# Shaping a nanobody against an Xre-domain antitoxin

An exposed strand edge needs backbone hydrogen bonds, a nonpolar patch needs cover, and charged side chains need partners or access to water. A binder must meet all these demands at once on the Xre domain antitoxin protein from Eubacteriales. The structures and binding effects described here are all computed, and none has been measured.

Target sequence: MFAQTVKDIIEDNKNNGRVINQKDLAEILGMTKQSFSNKMQRDTFTVADVVKIADYLGMQLILKGENDYIIK

Starting nanobody: QVQLQESGGGLVQPGGSLRLSCAASGDTSGIDAMGWYRQSPGKQRELVATIIDGVLELHVYSVKGRFTISRENAKNAWYLQMNSLKPEDTGVYYCHASAEGRPTSWGQGTQVTVSS

This is the structural model for those sequences.
Amino acid sequence: MFAQTVKDIIEDNKNNGRVINQKDLAEILGMTKQSFSNKMQRDTFTVADVVKIADYLGMQLILKGENDYIIK
Amino acid sequence: QVQLQESGGGLVQPGGSLRLSCAASGDTSGIDAMGWYRQSPGKQRELVATIIDGVLELHVYSVKGRFTISRENAKNAWYLQMNSLKPEDTGVYYCHASAEGRPTSWGQGTQVTVSS
Repeated sequence: MFAQTVKDIIEDNKNNGRVINQKDLAEILGMTKQSFSNKMQRDTFTVADVVKIADYLGMQLILKGENDYIIK
Repeated sequence: QVQLQESGGGLVQPGGSLRLSCAASGDTSGIDAMGWYRQSPGKQRELVATIIDGVLELHVYSVKGRFTISRENAKNAWYLQMNSLKPEDTGVYYCHASAEGRPTSWGQGTQVTVSS
């Protein structure tokens, strides 16, 4: 459930005084804050959304299986 | 509600290894995300690695090639194998799990100290 992971990351970054908030992520995804909030609530992020968010956060996204593949 | 218990922390020298374990109990049905965060002294808790739906892994670049997250489906347990440990890996490591439509559950944490 990717939306819960985004929610947890946003909450943790608030406590460090570094602002990673829904507005910033919505801008990265090229959508309104309302559209982003809807995706968070319904967990409807696309793979493209996830890739952009991961890149913004300095994280790597991997498809796990018998072999692992980096998703770019 | 899911209860989580971490184990396997401790004191190690730089270059050493540790294997953290997380055991889930209670209502474990529908868990679809699980993994590890850590909190270093004086810093915010940060995501280390998580597996989503058993097929997607998200991890911070600083642990690439050194940490391996895995799941043991039959026991509702998951692990963090930490190799080539560095002093900057020092912190309290928390396991986490979530199920669709429910908030994330967190363990109480296990201390990892990497020091000469």

Numbering runs sequentially along each chain and follows no antibody scheme. Residues belong to the nanobody unless marked as the target's.

In the starting model, the CDR2 loop pairs as a strand with target Gln60, Ile62 and Lys64, while CDR3 meets the helix carrying target Gln4 and Asp8. Each variant is built on the running best and replaces it only if predicted to bind better.

## The CDR2 strand and the edge of CDR3

The first variant is I52L+L58F+G101A. In CDR2, Ile52 rests against target Met1 and Phe2, and Leu58 against target Met59 and Leu61; Gly101 in CDR3 grazes target Met1. Predicted binding after these substitutions is much weaker. No reliable bound arrangement emerges. The nonpolar patch may be sensitive to shape, but no single substitution can be blamed.

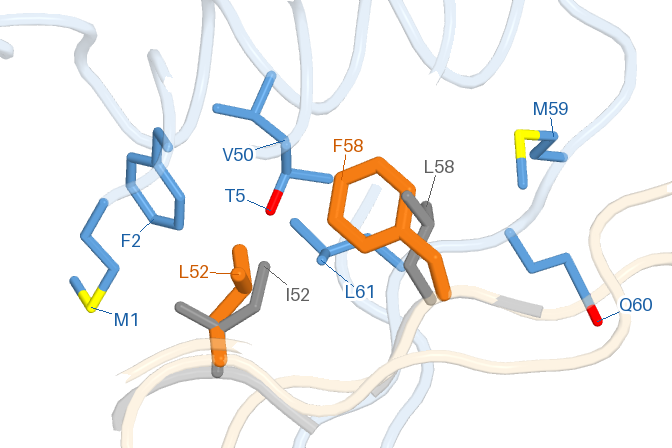
L58F and I52L near target Met1, Phe2, Met59 and Leu61, with old side chains gray, new ones orange and target residues blue. Dashes in these pictures mark polar contacts in a single prediction; the discussion ignores those that don't recur across predictions.

Ser98 in CDR3 only brushes target Gln4. Introduce S98G and the model shows a decline in binding. The placement becomes uncertain, which so slight a contact does not explain; glycine may loosen the loop.

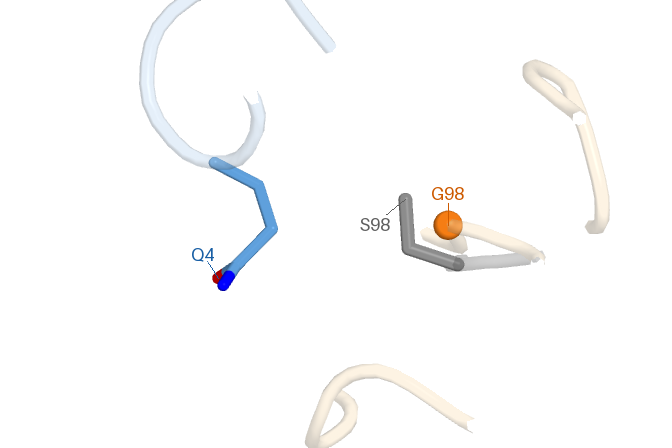
S98G beside target Gln4, with the variant laid onto the earlier pose.

L58R puts a charge where leucine meets target Met59 and Leu61. This variant is predicted to bind far less strongly. It has no dependable docking position, plausibly because burying arginine among nonpolar groups strips it of water without compensation.

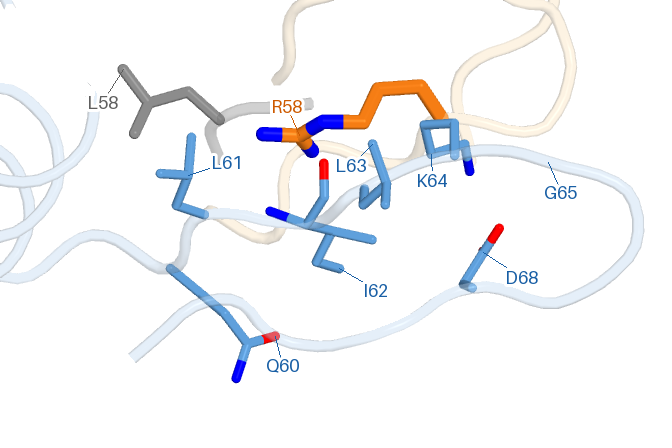
L58R near target Gln60, Leu61 and Ile62, superimposed on the earlier pose.

Thr104 in CDR3 hydrogen-bonds to target Gln4 and Asp8. By the prediction, T104A may render the binder more potent than the running best, and it is carried forward. Alanine just grazes target Asp8, but His96 now lies against that aspartate and Ser98 hydrogen-bonds to it. The smaller side chain apparently lets its neighbors make better contact, so a hydrogen bond can be worth giving up.

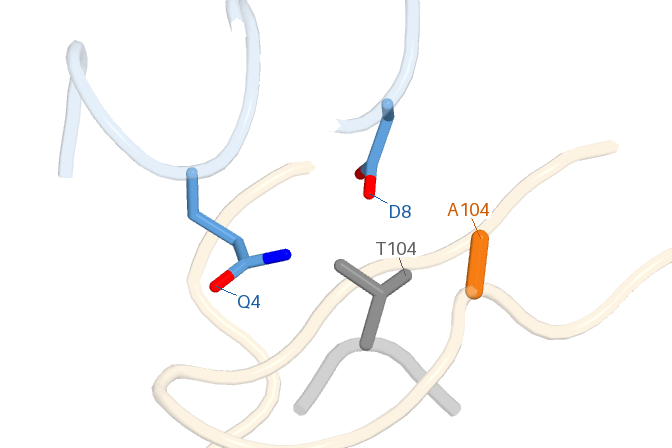
T104A beside target Gln4 and Asp8.

Next comes L56Y+E57M+L58W+G101Q. Leu56 skims the target strand, Glu57 forms a salt bridge with target Lys64, Leu58 touches target Ala54, Met59 and Leu61, and the Gly101 backbone bonds to target Gln4. Computed binding afterward is much weaker. The complex cannot be modelled with confidence; added bulk and the removal of the acid are both possible causes.

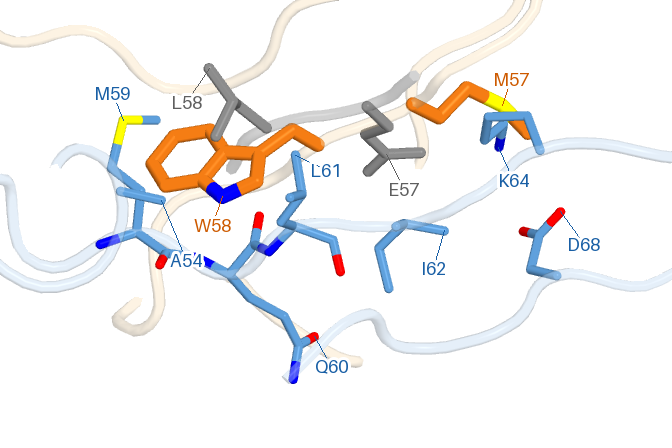
L58W and E57M near target Met59, Leu61 and Lys64, overlaid on the earlier pose.

## The loops facing the amino-terminal helix

In S29G+G30S+S98R+R102L, the two CDR1 positions start without lasting target contact, Ser98 bonds to target Asp8, and Arg102 brushes target Gln4. Introduce the set and what you get is a predicted improvement in binding, making this the running best.

Arg98 forms a salt bridge with target Asp8, lies along target Gln4, and hydrogen-bonds to target Thr5 and the Met1 backbone. The other new residues make no lasting contact. In the framework, Tyr37 gains a hydrogen bond to target Asp12 as Arg45 loses its salt bridge there. A long cation suits this acidic helix, so Arg98 is the likeliest contributor, although it is not isolated here.

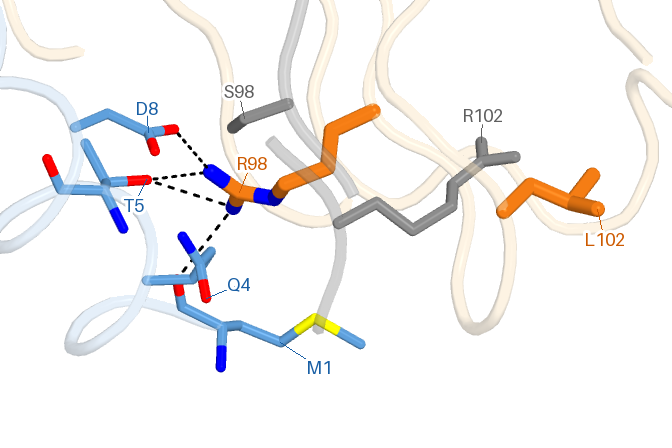
S98R and R102L near target Met1, Gln4, Thr5 and Asp8.

E100S+G101D+P103A alters CDR3 positions of which only Glu100 reaches the target, lightly, at Met1. The variant is predicted to bind more strongly and becomes the running best. None of the new residues holds a contact, but Leu102 settles against target Gln4, and Glu57 is no longer close to the like charge of target Asp68. The benefit may come indirectly from loop shape.

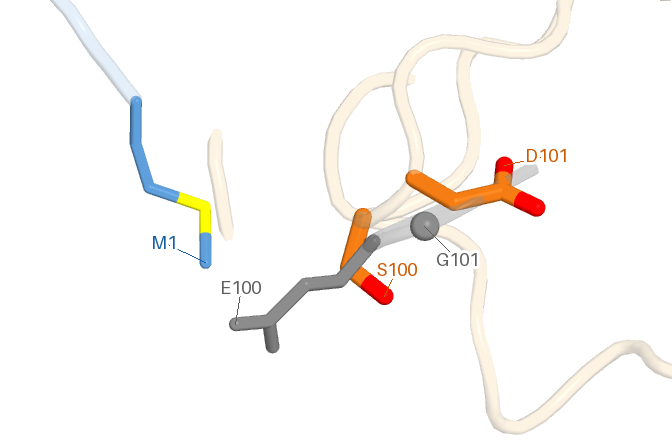
E100S and G101D near target Met1.

## CDR2 and its neighbors

I51P+H59S changes Ile51, which touches target Lys64, and His59, which hydrogen-bonds to target Gln60 and rests against it and target Ile62. The pair may render the binder less potent in the model. The nanobody shifts, Pro51 loses its contact, and Ser59 keeps only the backbone pairing with target Gln60. Serine is probably too short to replace the ring, and proline may also distort the loop.

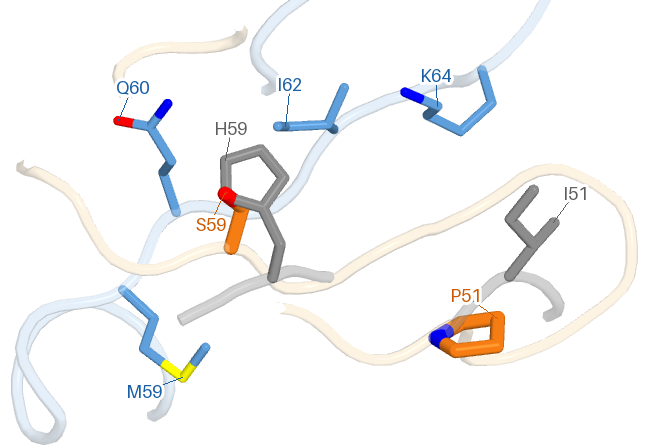
H59S and I51P near target Gln60, Ile62 and Lys64.

In T50R+D53S+E57L, Thr50 and Asp53 start in light contact with target Thr5 and Met1, respectively, while Glu57 pairs with target Lys64. Binding after these substitutions is predicted to be far weaker. Arg50 gains a salt bridge to target Asp8, but Leu57 forfeits the one to target Lys64. Arg98 loses its hydrogen bonds to target Met1 and Thr5, and Ile52 leaves target Phe2. The new arginine may be crowding a site already served.

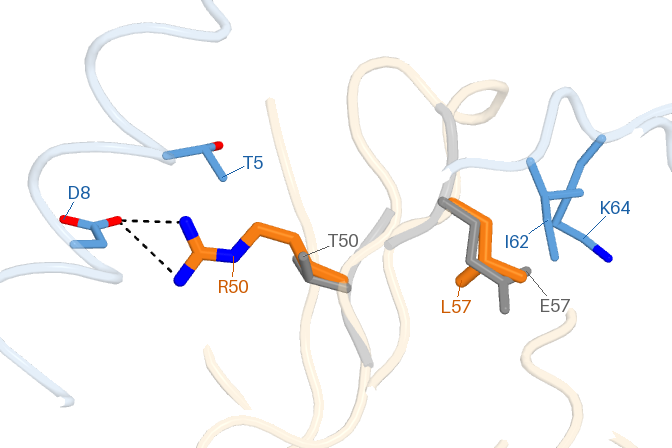
E57L and T50R near target Thr5, Asp8, Ile62 and Lys64.

D32L+L58F replaces Asp32 in CDR1, which grazes target Met1, and Leu58, which covers target Met59 and Leu61. Introduce both and the computed result is a steep decline in binding. Leu32 contacts target Met1 and Phe58 additionally reaches target Phe2, yet Ile52 loses target Phe2 and Thr5, and Leu56 loses target Leu61. The ring may be gaining contact by displacing its neighbors.

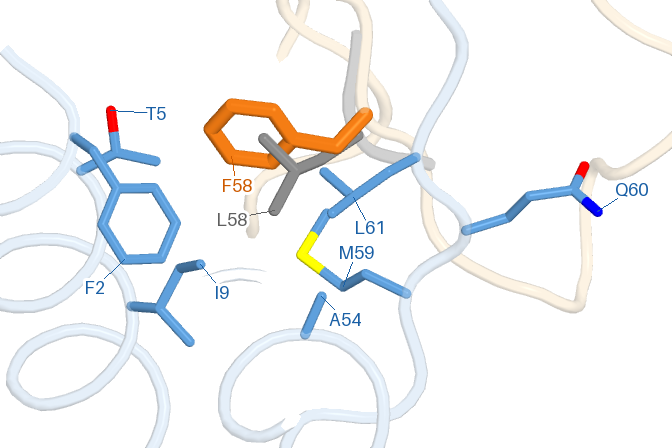
L58F among target Phe2, Thr5, Met59 and Leu61.

## Around target Met1 and Asp8

D32R+A99S again replaces the aspartate beside target Met1, along with Ala99, which has no lasting contact. This variant is expected to bind more strongly and is carried forward. Arg32 lies against target Met1 and Ser99 brushes it. In the framework, Gln44 and Glu46 gain hydrogen bonds to target Asn16, though Tyr37 loses its bond to target Asp12. Arginine's long stem may cover the methionine, but Leu32 also reached it, so that contact alone need not explain the gain.

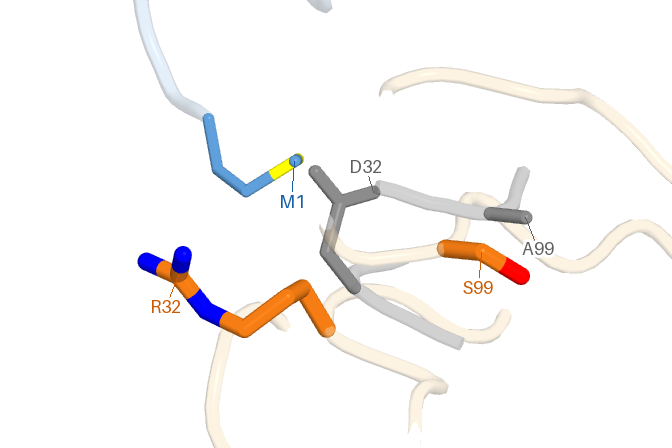
D32R and A99S beside target Met1.

Arg98 now touches target Met1 and Gln4 and keeps its salt bridge to target Asp8. R98Q may render the binder far less potent, according to the prediction. No convincing complex forms. Glutamine is polar but shorter and neutral, so this single substitution suggests that the interface now depends on arginine's charge and reach.

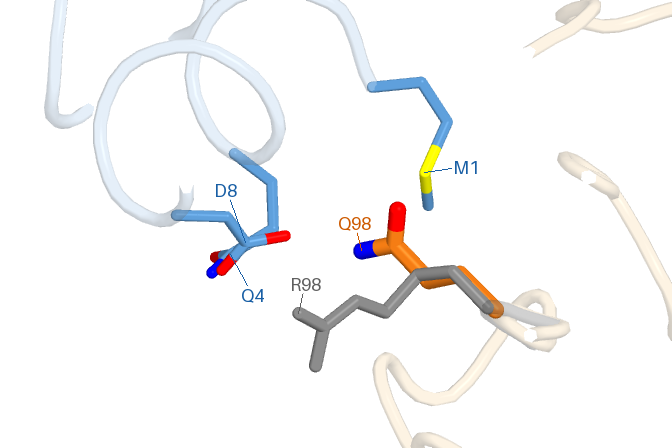
R98Q near target Met1, Gln4 and Asp8, laid onto the earlier pose.

## The paired strands and flanking loops

V55Q+L58F+H59L+R98K alters Val55, whose backbone bonds to target Lys64; Leu58, now against target Phe2, Met59 and Leu61; His59, bonded to target Gln60; and Arg98, paired with target Asp8. Modelled binding afterward is much weaker. The backbone bonds and the Asp8 salt bridge survive, but Leu59 lacks the side-chain hydrogen bond, Lys98 leaves target Met1 and Gln4, and Phe58 leaves target Phe2. Glu46 also loses target Asn16 and Arg18. Strand pairing and charge alone seem insufficient.

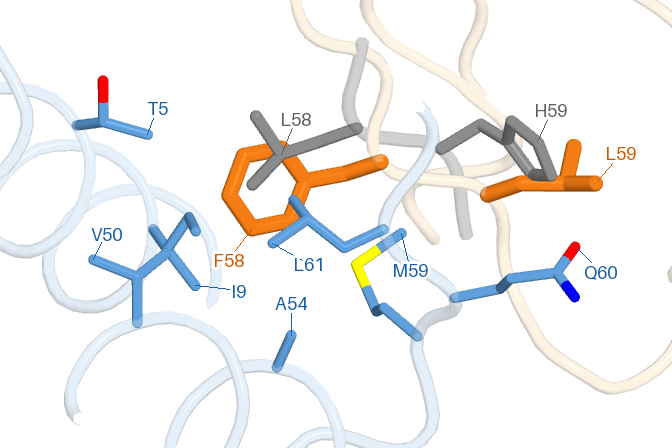
L58F and H59L near target Ala54, Met59, Gln60 and Leu61.

G54A+L56R+L58Q changes Gly54, which skims target Lys64, and the two leucines that touch target Leu61. Introduce these and a large decline in binding is expected. The model finds no settled arrangement, consistent with polar groups being poor cover for a nonpolar patch.

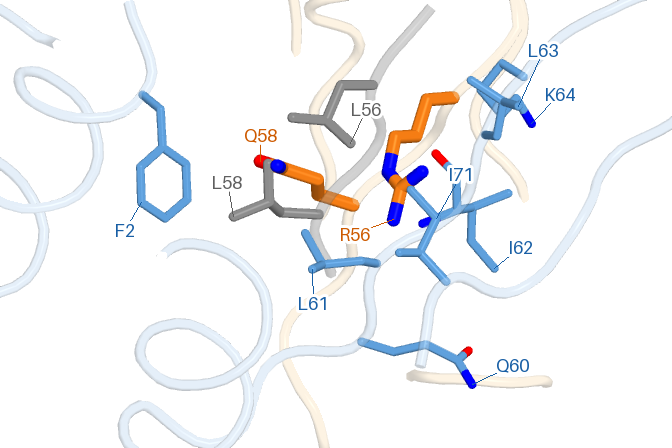
L58Q and L56R near target Phe2, Leu61 and Leu63, superimposed on the earlier pose.

E57W+L102Q replaces the acid paired with target Lys64 and the leucine resting on target Met1 and Gln4. The variant is predicted to bind far less strongly. Its placement is unreliable. Tryptophan cannot form the salt bridge and glutamine offers less nonpolar surface, so either could contribute.

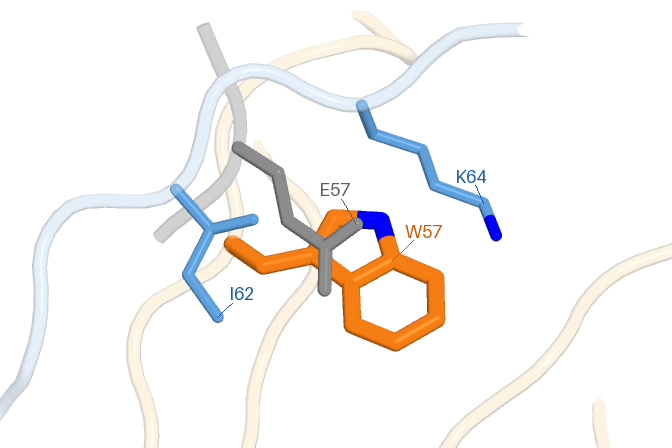
E57W beside target Ile62 and Lys64.

In A33G+I51P+G54A, Ala33 starts against target Met1, Ile51 against target Lys64, and Gly54 just within reach of that lysine. Together they may render the binder much less potent in the model. All three positions lose contact, Arg32 leaves target Met1, and Gln44 leaves target Asn15 and Asn16, although Tyr37 regains target Asp12. Adding and removing glycine and introducing proline plausibly reshapes the loops.

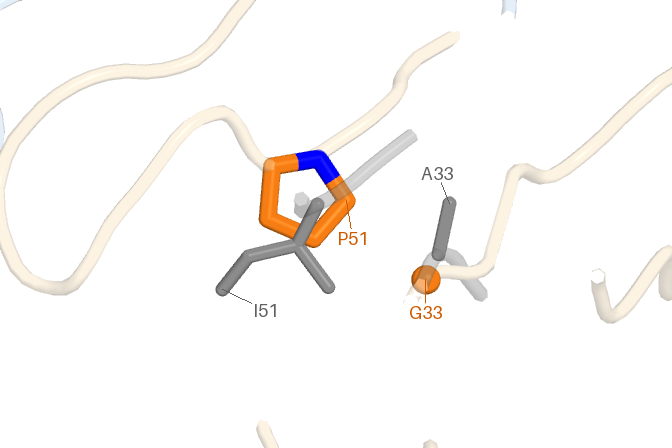
A33G and I51P, with the old binder laid onto the new pose and no target residue close enough to draw.

I51A+I52D+E57D+R98K changes Ile51 and Glu57 at target Lys64, Ile52 at target Met1 and Phe2, and Arg98 at target Asp8. Predicted binding after the set is far weaker. No trustworthy complex results. Asp52 would bring charge to a nonpolar surface, while Asp57 and Lys98 keep their charges but have less reach; the effects cannot be separated.

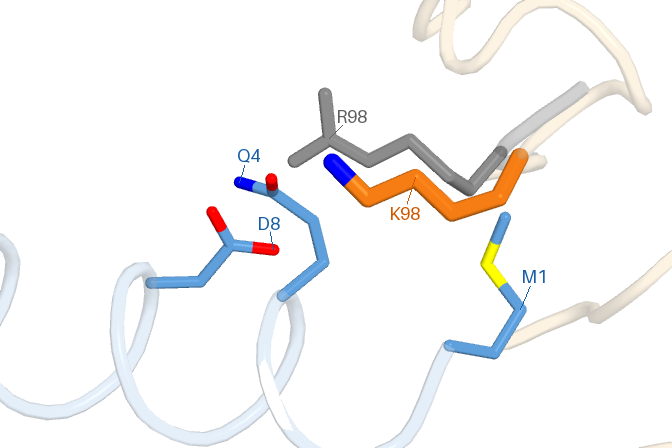
R98K near target Met1, Gln4 and Asp8, overlaid on the earlier pose.

Val55 bonds to target Lys64 through its backbone. Introduce V55D and the prediction is a decline in binding. The backbone bond persists, but the aspartate forms no salt bridge with the lysine, and Glu57 again lies near target Asp68. Extra negative charge may be unwelcome here, or aspartate may support the strand less well than valine.

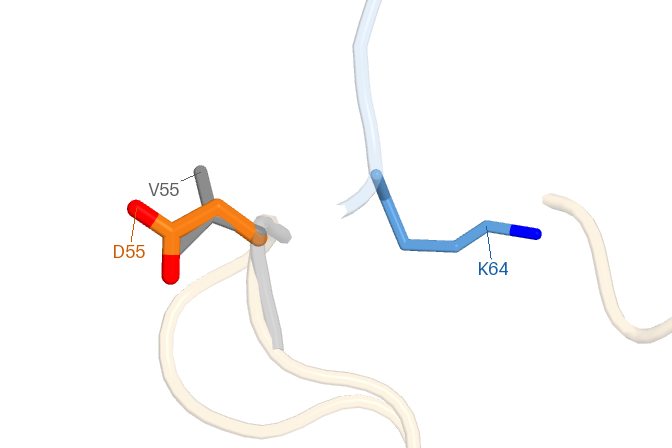
V55D beside target Lys64.

Gly29 in CDR1 has no lasting target contact, and G29S restores the original serine. This variant is expected to bind about as strongly, so the running best stands. Serine makes no contact either, suggesting that the earlier S29G was incidental.

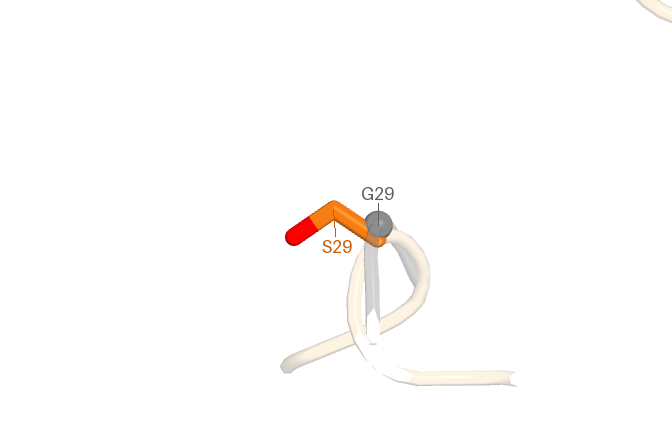
G29S, with no target residue near enough to be shown.

## What the target wants

The best design is the one formed by adding D32R+A99S. It carries S29G+G30S+D32R+S98R+A99S+E100S+G101D+R102L+P103A+T104A and is predicted to bind far better than the start, with a confidently modelled interface.

Final nanobody: QVQLQESGGGLVQPGGSLRLSCAASGDTGSIRAMGWYRQSPGKQRELVATIIDGVLELHVYSVKGRFTISRENAKNAWYLQMNSLKPEDTGVYYCHARSSDLAASWGQGTQVTVSS

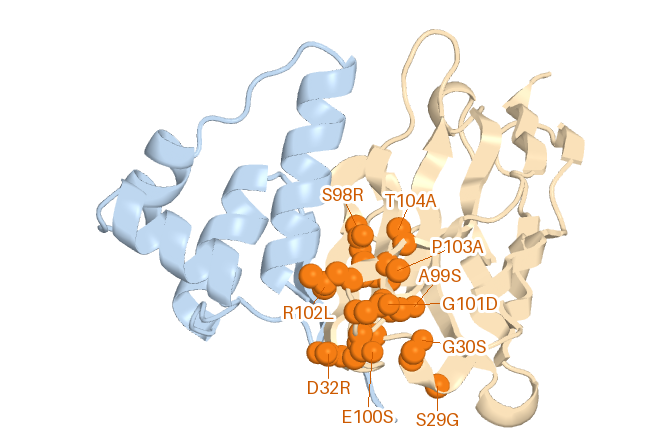
The final complex, with the target pale blue, the nanobody pale orange and side chains that differ from the start as orange spheres.

The predictions favor keeping the CDR2 strand, paired to the target through the backbones of Val55, Glu57 and His59. They favor aliphatic side chains at Ile52, Leu56 and Leu58 to cover target Met1, Phe2, Met59 and Leu61, glutamate at 57 for target Lys64, and histidine at 59 for target Gln60. Much of this evidence comes from combined substitutions.

At the helix, they favor arginine at 98 to pair with target Asp8 and a small residue at 104 that leaves its neighbors room. Arg32, Ala33 and Leu102 cover target Met1, while framework Gln44 and Glu46 engage target Asn16.

The predictions disfavor charge at 58, aspartate at 55, and glycine or glutamine at 98. Aromatic rings at 58, proline at 51 and replacements of Glu57 appear only in combinations, all predicted to bind worse, and are best avoided with that caveat.